The target is a GIY-YIG domain-containing protein from Candidatus Kuenenbacteria.

Target sequence: MSYKVYLLKSELDNTYYIGYTGDIENRLEYHNNGKVKYTSKKKPWRLIGYEEYNKENEARWREYTLKHNANEHYKFIKKVAKI

Starting nanobody, numbered sequentially: QVQLQESGGGLVQPGGSLRLSCIASGRTSSIAAMGWFRQVPGKERTFVSGIIWSTGISYYVNSVKGRFTISRDRAKNTVYLQMNSLKPEDTAVYYCAAQLTGSTRIYWGQGTQVTVSS

The predicted pose of the binder on its target:
Amino acid sequence: MSYKVYLLKSELDNTYYIGYTGDIENRLEYHNNGKVKYTSKKKPWRLIGYEEYNKENEARWREYTLKHNANEHYKFIKKVAKI
Amino acid sequence: QVQLQESGGGLVQPGGSLRLSCIASGRTSSIAAMGWFRQVPGKERTFVSGIIWSTGISYYVNSVKGRFTISRDRAKNTVYLQMNSLKPEDTAVYYCAAQLTGSTRIYWGQGTQVTVSS
């Protein structure tokens, strides 16, 4: 079992969202069913890609770093979205 | 790559204080974030606190908020954990951790023992 730090792209307005999960298929459904308040207004979302981690707390810490370090945020999007 | 060395662990009474330090060496110009994890024997390492290297923005697990303070000195490539109001449940080996720019790998120190006992 692995944990993923993932990148979504809104099909409504092309904005990005970063999160982490142990189950990417269920998590994407949660976003697209409006179960995540922050992302519900911009559904549907498409999975662009992710980084993998063996431990949940490592993935959570990486996700936090990506959300709060602008250089890492930019590099993650560029790498995963291949732009 | 980066090497991490912790120090400052020890034995203290409940309510006491300790300050942990972790010195980074090697590719320190690439550090994106540093943090502290802790591990009780027989259990997985758990996150305690982290700090964004460039800005100093910090994050804490709820059980240590208000008692622990993470800080860094970029000139010395050092991260600190000030631990106040220590409780027996804070007893663990504390590990320094680092994220480097552009890498998915987490780098770990060797750990320092903190024991809180009356």

Every structure and binding outcome here is a computational prediction, and none has been measured.

## Candidate 1: Ile52Glu and Ile106Thr

The nanobody takes Ile52Glu in CDR2 and Ile106Thr in CDR3, and ranks far worse than the starting design. Originally, Ile52 rests against the target's Tyr64, Thr65, His68 and Asn69, while Ile106 lies on the target's Glu58 and Trp61. With both replaced, no reliable binding pose emerges. Trading hydrophobic packing for polar groups is a likely cause, though the two effects cannot be separated.

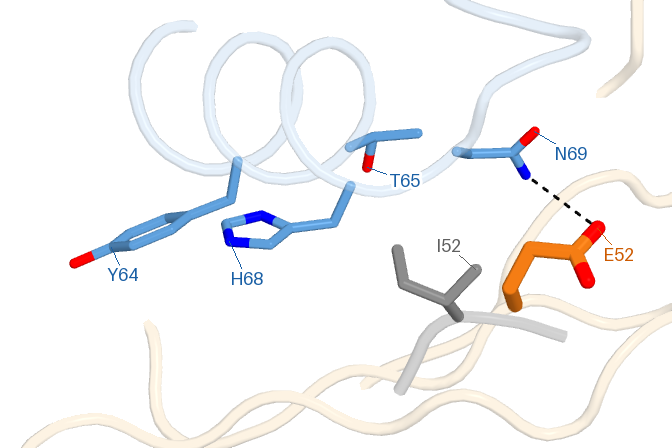
Ile52Glu, with the old side chain in gray, the new one in orange, and target residues Tyr64, Thr65, His68 and Asn69 in blue. These views use one predicted model apiece and draw its polar contacts as dashes; the text goes by what most predictions agree on, which may be fewer bonds.

## Candidate 2: Tyr59Lys and Thr101Ser

With Tyr59Lys in CDR2 and Thr101Ser in CDR3, the binder scores above the starting design, and both substitutions are carried forward. Lys59 leans on the target's Tyr64 as the tyrosine did. Ser101 gives up a methyl group but retains a hydroxyl, along with hydrogen bonds to the target's Glu72 and Lys75. Since the partners are unchanged, the contacts do not explain the gain.

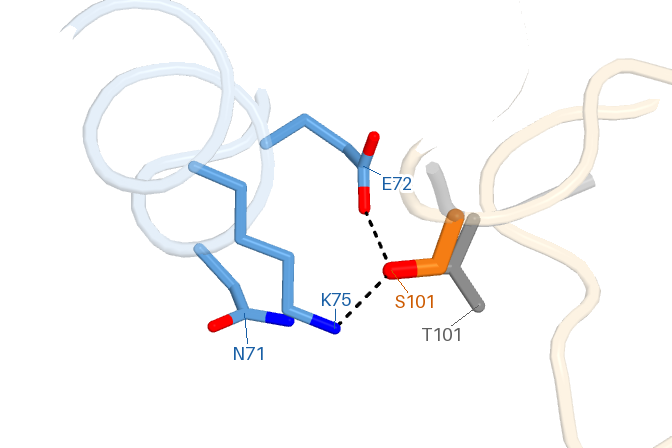
Thr101Ser beside the target's Asn71, Glu72 and Lys75.

## Candidate 3: Ala32Tyr and Ile52Val

Combining Ala32Tyr in CDR1 with Ile52Val gives a candidate that scores far below the best design so far. Ala32 normally touches the target's Glu72 and hydrogen-bonds through its backbone to the target's Asn69, one of Ile52's partners. The variant cannot be placed on the target with confidence. A bulky ring may crowd this spot, the shorter valine may underfill it, or both.

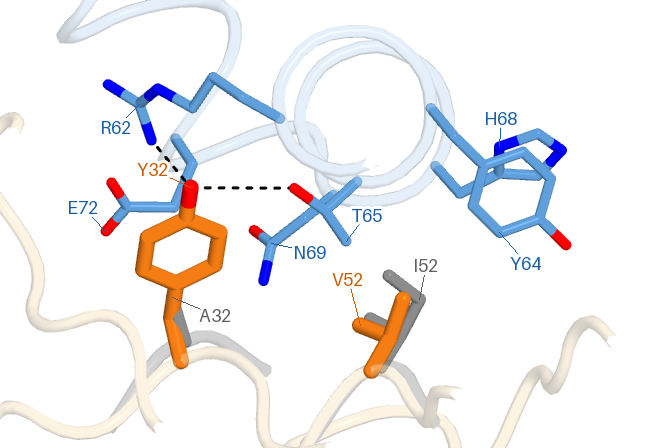
Ala32Tyr and Ile52Val among the target's Arg62, Tyr64, Thr65, His68, Asn69 and Glu72.

## Candidate 4: Thr104Pro

Thr104Pro changes CDR3 alone, and the modelled interface improves, so the proline joins the best design so far. Like the threonine, it sits against the target's Glu51 and makes a backbone hydrogen bond to the target's Tyr53. The difference appears next door, where the backbone of the binder's Ser103 gains a hydrogen bond to the target's Arg62. The benefit may therefore come from a small adjustment of the loop.

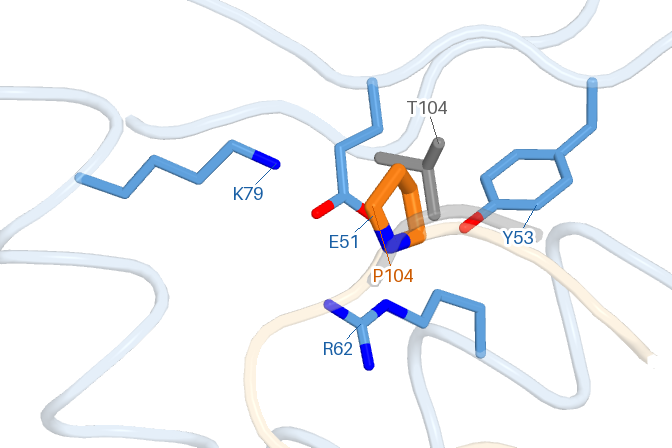
Thr104Pro with target residues Glu51, Tyr53, Arg62 and Lys79.

## Candidate 5: Pro104Gln

At the same position, Pro104Gln ranks about level with the best design so far, and proline stays. Glutamine preserves the contacts with the target's Glu51 and Tyr53 and adds a hydrogen bond to the backbone of Glu52 between them. That bond brings no net gain, perhaps because it replaces one to water. The tie also suggests that proline's rigid ring is not essential.

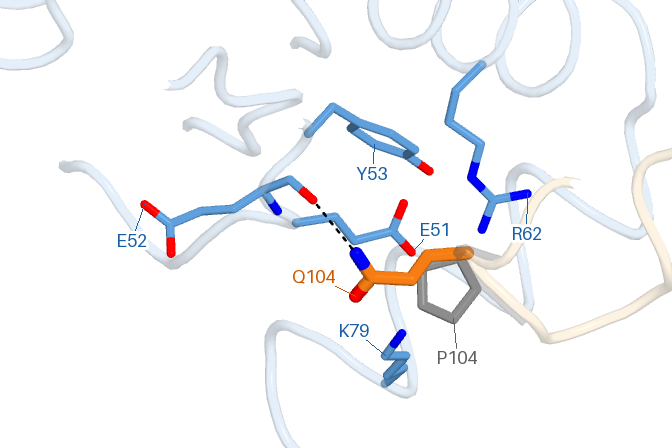
Pro104Gln near the target's Glu51, Glu52, Tyr53, Arg62 and Lys79.

## Candidate 6: Ser54Tyr and Ser101Asp

This candidate carries Ser54Tyr in CDR2 and Ser101Asp in CDR3, and it underperforms the best design so far in silico. Ser54 only grazes the target's Asn69, and tyrosine finds no lasting contact. Asp101 forms a salt bridge with the target's Lys75 and a hydrogen bond to its Asn71, but also puts a negative charge beside its Glu72, formerly a hydrogen-bond partner. Repulsion may outweigh the new attractions, although the tyrosine could contribute too.

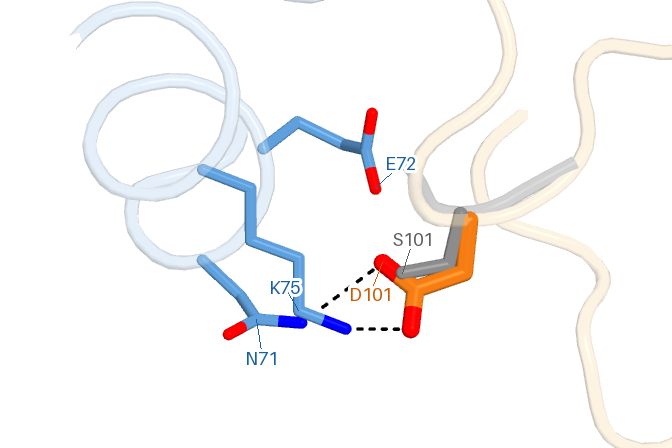
Ser101Asp alongside the target's Asn71, Glu72 and Lys75.

## Candidate 7: Ile52Lys

Ile52Lys, made on its own, ranks far worse than the best design so far. Isoleucine's fit against the target's Tyr64, Thr65, His68 and Asn69 gives way to a complex with no dependable pose. This time the loss belongs to position 52 alone. The patch seems to suit a compact, branched hydrophobic group, whereas lysine is long and flexible, with a charge that is costly to bury.

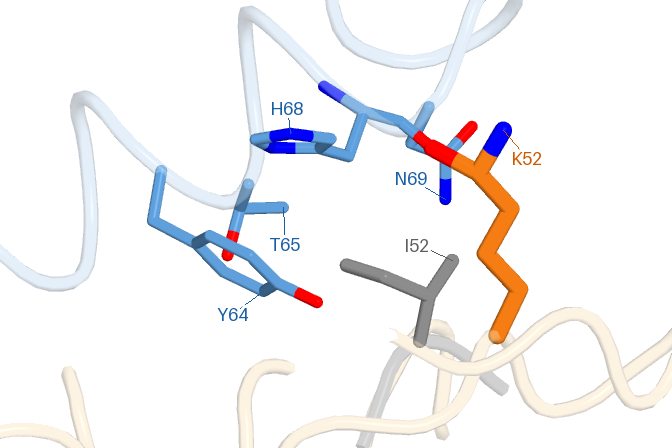
Ile52Lys with the target's Tyr64, Thr65, His68 and Asn69.

## Candidate 8: Ser58Val and Gln99Val

Ser58Val in CDR2 and Gln99Val in CDR3 together score far below the best design so far. Ser58 makes only glancing contact with the target's Tyr64. Gln99, however, lies against the target's Trp61, Arg62 and Thr65 and hydrogen-bonds to all three, reaching Trp61 at its backbone. Valine's side chain can make no such bonds, and the variant has no convincing pose. Losing Gln99 is the likelier cause, but the pair does not prove it.

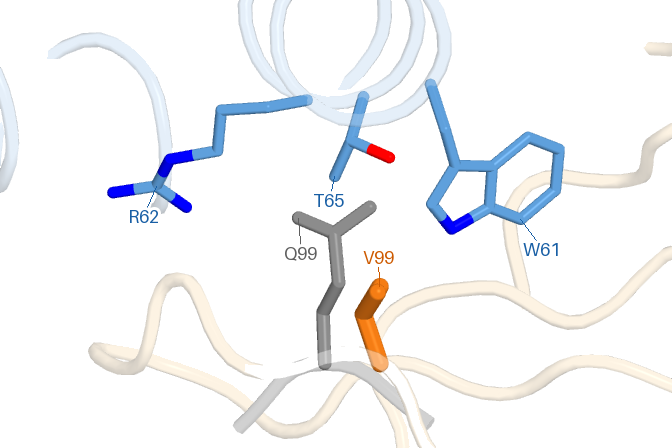
Gln99Val next to target residues Trp61, Arg62 and Thr65.

## Candidate 9: Ala33Tyr

With Ala33Tyr in CDR1, the modelled interface deteriorates sharply from the best design so far. Alanine touches just the target's Thr65. Tyrosine keeps that contact, hydrogen-bonds to the same residue's backbone and extends to the target's Asn69 and Glu72.

Its neighbours pay for this. The binder's Ala32 loses its bond to the target's Asn69, and Ile52 comes away from the target's Tyr64 and Thr65. The large ring apparently displaces contacts worth more than those it adds.

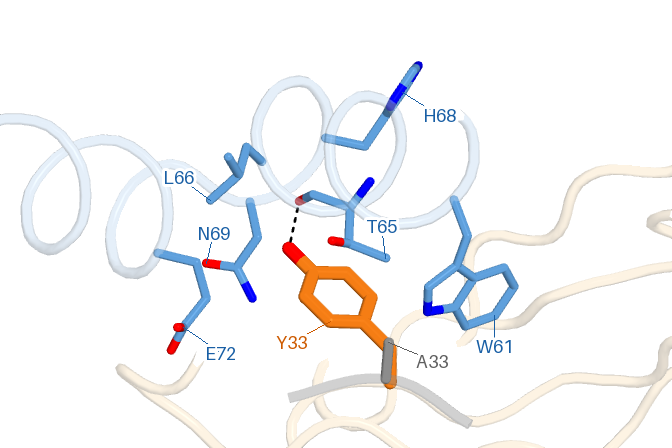
Ala33Tyr amid the target's Trp61, Thr65, Leu66, His68, Asn69 and Glu72.

## Candidate 10: Ser103Trp

The CDR3 substitution Ser103Trp ranks worse than the best design so far. Serine's backbone hydrogen bond to the target's Arg62 disappears, and tryptophan merely brushes that residue. A side chain can influence where its own backbone sits, so the bulky indole may shift the loop while offering little packing in return.

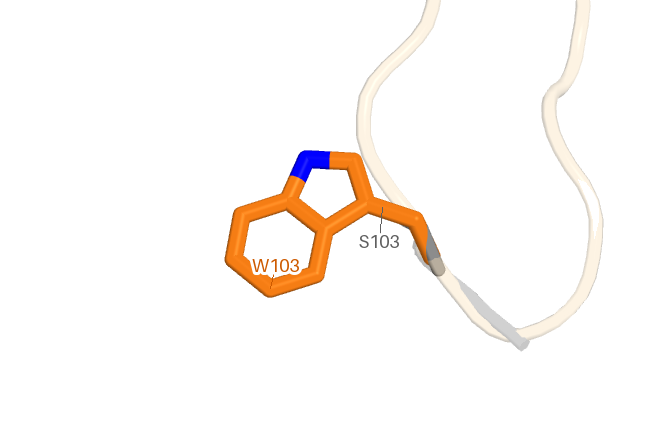
Ser103Trp, with no target residue near enough to be drawn.

## Candidate 11: Ile52Arg and Pro104Glu

Pairing Ile52Arg with Pro104Glu leaves the binder scoring far below the best design so far. No trustworthy pose is found, so any explanation rests on the earlier contacts. Arginine brings length and charge to the patch around the target's Tyr64, where lysine also fares poorly. Glutamate replaces a proline lying against the target's Glu51 and could be repelled there. Either or both may be responsible.

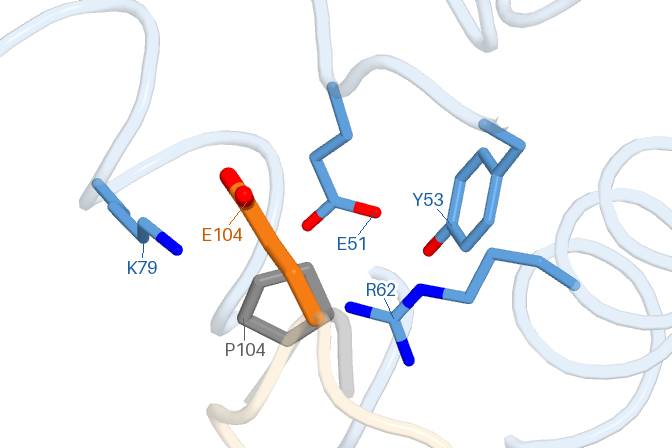
Pro104Glu, laid onto the earlier design's pose, with the target's Glu51, Tyr53, Arg62 and Lys79.

## Candidate 12: Ala33Met

Ala33Met underperforms the best design so far by a wide margin in silico. Methionine reaches beyond alanine's one partner, the target's Thr65, to touch its Trp61 and Tyr64 as well. Meanwhile the binder's Ile52 loses that same Tyr64 and Thr65, its Ala97 loses Trp61, and its Glu44 ends up near the target's like-charged Glu56. A flexible chain thus appears to crowd this site much as an aromatic ring does.

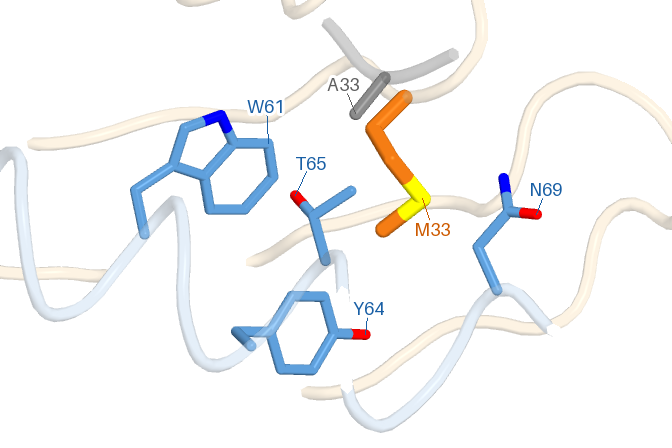
Ala33Met beside target residues Trp61, Tyr64, Thr65 and Asn69.

## Candidate 13: Gly50Thr and Ser54Arg

Two CDR2 substitutions, Gly50Thr and Ser54Arg, outperform the best design so far in silico, and both are kept. Glycine hardly reaches the target's Trp61, while threonine hydrogen-bonds to it and nestles against both it and the target's Tyr64. Arg54 has no consistent partner, where serine had a faint contact with the target's Asn69.

In the binder's framework, Trp108 gains a hydrogen bond to the target's Glu58, and Phe47 loses touch with the target's Trp61. Threonine filling the space beside two aromatic rings is the most plausible benefit, though it is not tested alone.

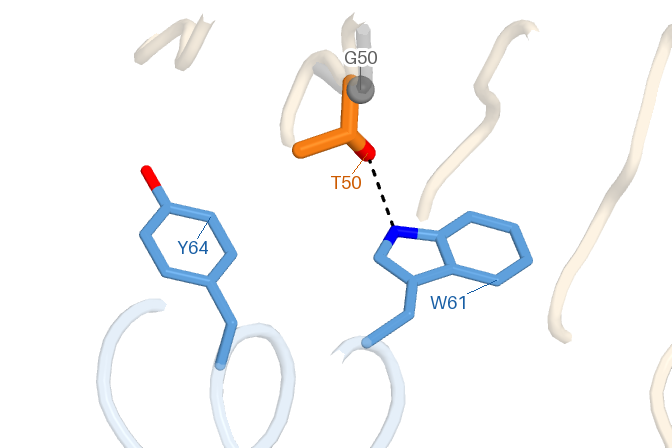
Gly50Thr with the target's Trp61 and Tyr64.

## Candidate 14: Ile52Val and Gly102Ser

Ile52Val, now with Gly102Ser in CDR3, ranks far worse than the best design so far. Valine, one carbon smaller, holds on to the target's His68 and Asn69 but loses Tyr64 and Thr65. Ser102 retains glycine's backbone hydrogen bond to the target's Glu72, yet the bonds from the binder's Ser103 and Trp108 to the target's Arg62 and Glu58, respectively, vanish. Thinner packing and a disturbed CDR3 could both play a part.

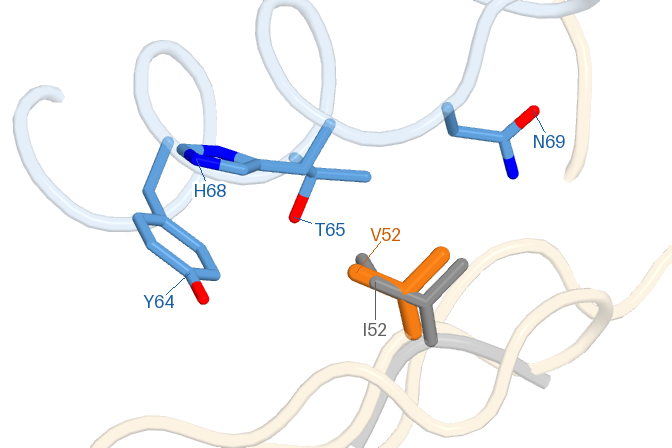
Ile52Val near the target's Tyr64, Thr65, His68 and Asn69.

## Candidate 15: Lys59Glu

Lys59Glu reverses a charge in CDR2 and scores about the same as the best design so far, which keeps its lysine. Both side chains rest on the target's Tyr64, suggesting that the sign of the charge matters little here. The binder's Trp108 loses its hydrogen bond to the target's Glu58 at no evident cost.

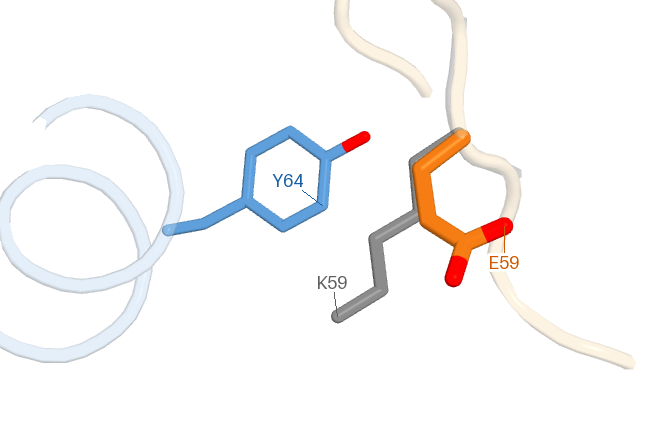
Lys59Glu beside the target's Tyr64.

## Candidate 16: Ala32Gln and Gln99Val

When Ala32Gln and Gln99Val are added to the best design so far, the modelled interface deteriorates greatly. Gln32 still touches the target's Glu72, but exchanges the bond to the target's Asn69 for one to the backbone of its Thr65. Val99 retains only packing against the target's Trp61, with all of glutamine's hydrogen bonds gone. The binder's Ile52 also loses Asn69. The missing polar network probably matters, though Gln99Val again comes with a second change.

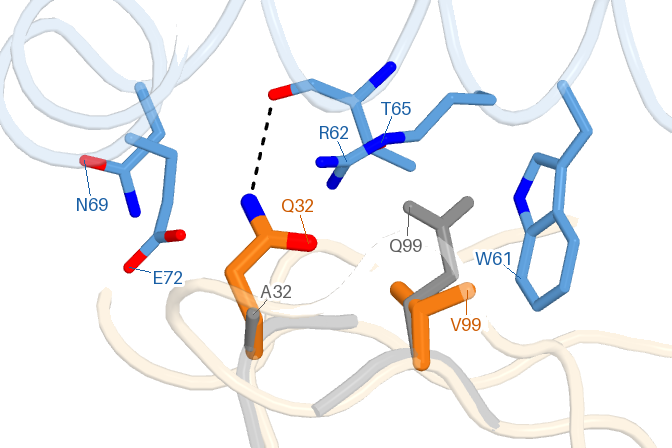
Gln99Val and Ala32Gln with target residues Trp61, Arg62, Thr65, Asn69 and Glu72.

## Candidate 17: Ile52Tyr

Ile52Tyr scores below the best design so far. The ring maintains contact with the target's Tyr64 and Thr65 but gives up His68 and Asn69. Elsewhere in the binder, Ala32 loses its bond to the target's Asn69, Thr50 its packing against the target's Tyr64, and Gln99 its bond to the backbone of the target's Trp61. Shape seems to count at position 52, since even a largely hydrophobic replacement unsettles its neighbours.

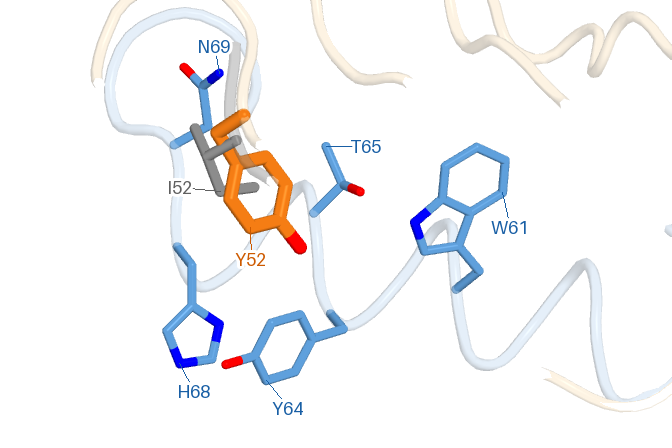
Ile52Tyr among the target's Trp61, Tyr64, Thr65, His68 and Asn69.

## What the predictions favor

The best design overall is candidate 13, which carries Gly50Thr, Ser54Arg, Tyr59Lys, Thr101Ser and Thr104Pro. It ranks far better than the starting nanobody, and its interface is predicted with confidence.

Final sequence: QVQLQESGGGLVQPGGSLRLSCIASGRTSSIAAMGWFRQVPGKERTFVSTIIWRTGISKYVNSVKGRFTISRDRAKNTVYLQMNSLKPEDTAVYYCAAQLSGSPRIYWGQGTQVTVSS

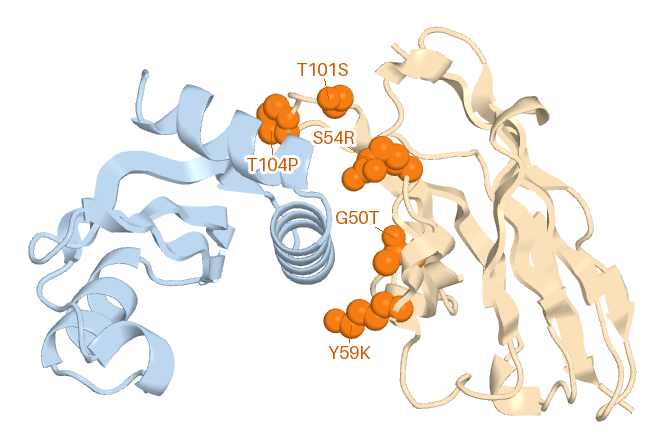
The final complex, with the target in pale blue, the binder in pale orange, and side chains that differ from the start as orange spheres.

The predictions favor a close fit along the target's largely helical stretch from Asn57 to Lys75. The binder's Phe37, Thr50, Ala97, Gln99 and Ile106 gather around the target's Trp61, with threonine and glutamine supplying hydrogen bonds as well as packing. Further along, Ile52 provides a branched hydrophobic group that no tested replacement matches. Alanine suits neighbouring position 33, and probably 32.

In CDR3, the favored design has a small, neutral hydroxyl side chain at 101 and backbone hydrogen bonds from Gly102, Ser103 and position 104, where proline and glutamine do about equally well. In CDR2, position 59 accepts either lysine or glutamate.

The predictions argue against charge at binder position 52 and bulk at 33 or 103. Less certainly, because the evidence comes from paired substitutions, they also discourage removing Gln99 or placing an acid beside the target's Glu72. On this surface, added contacts are not expected to help when they push Ile52 out of place.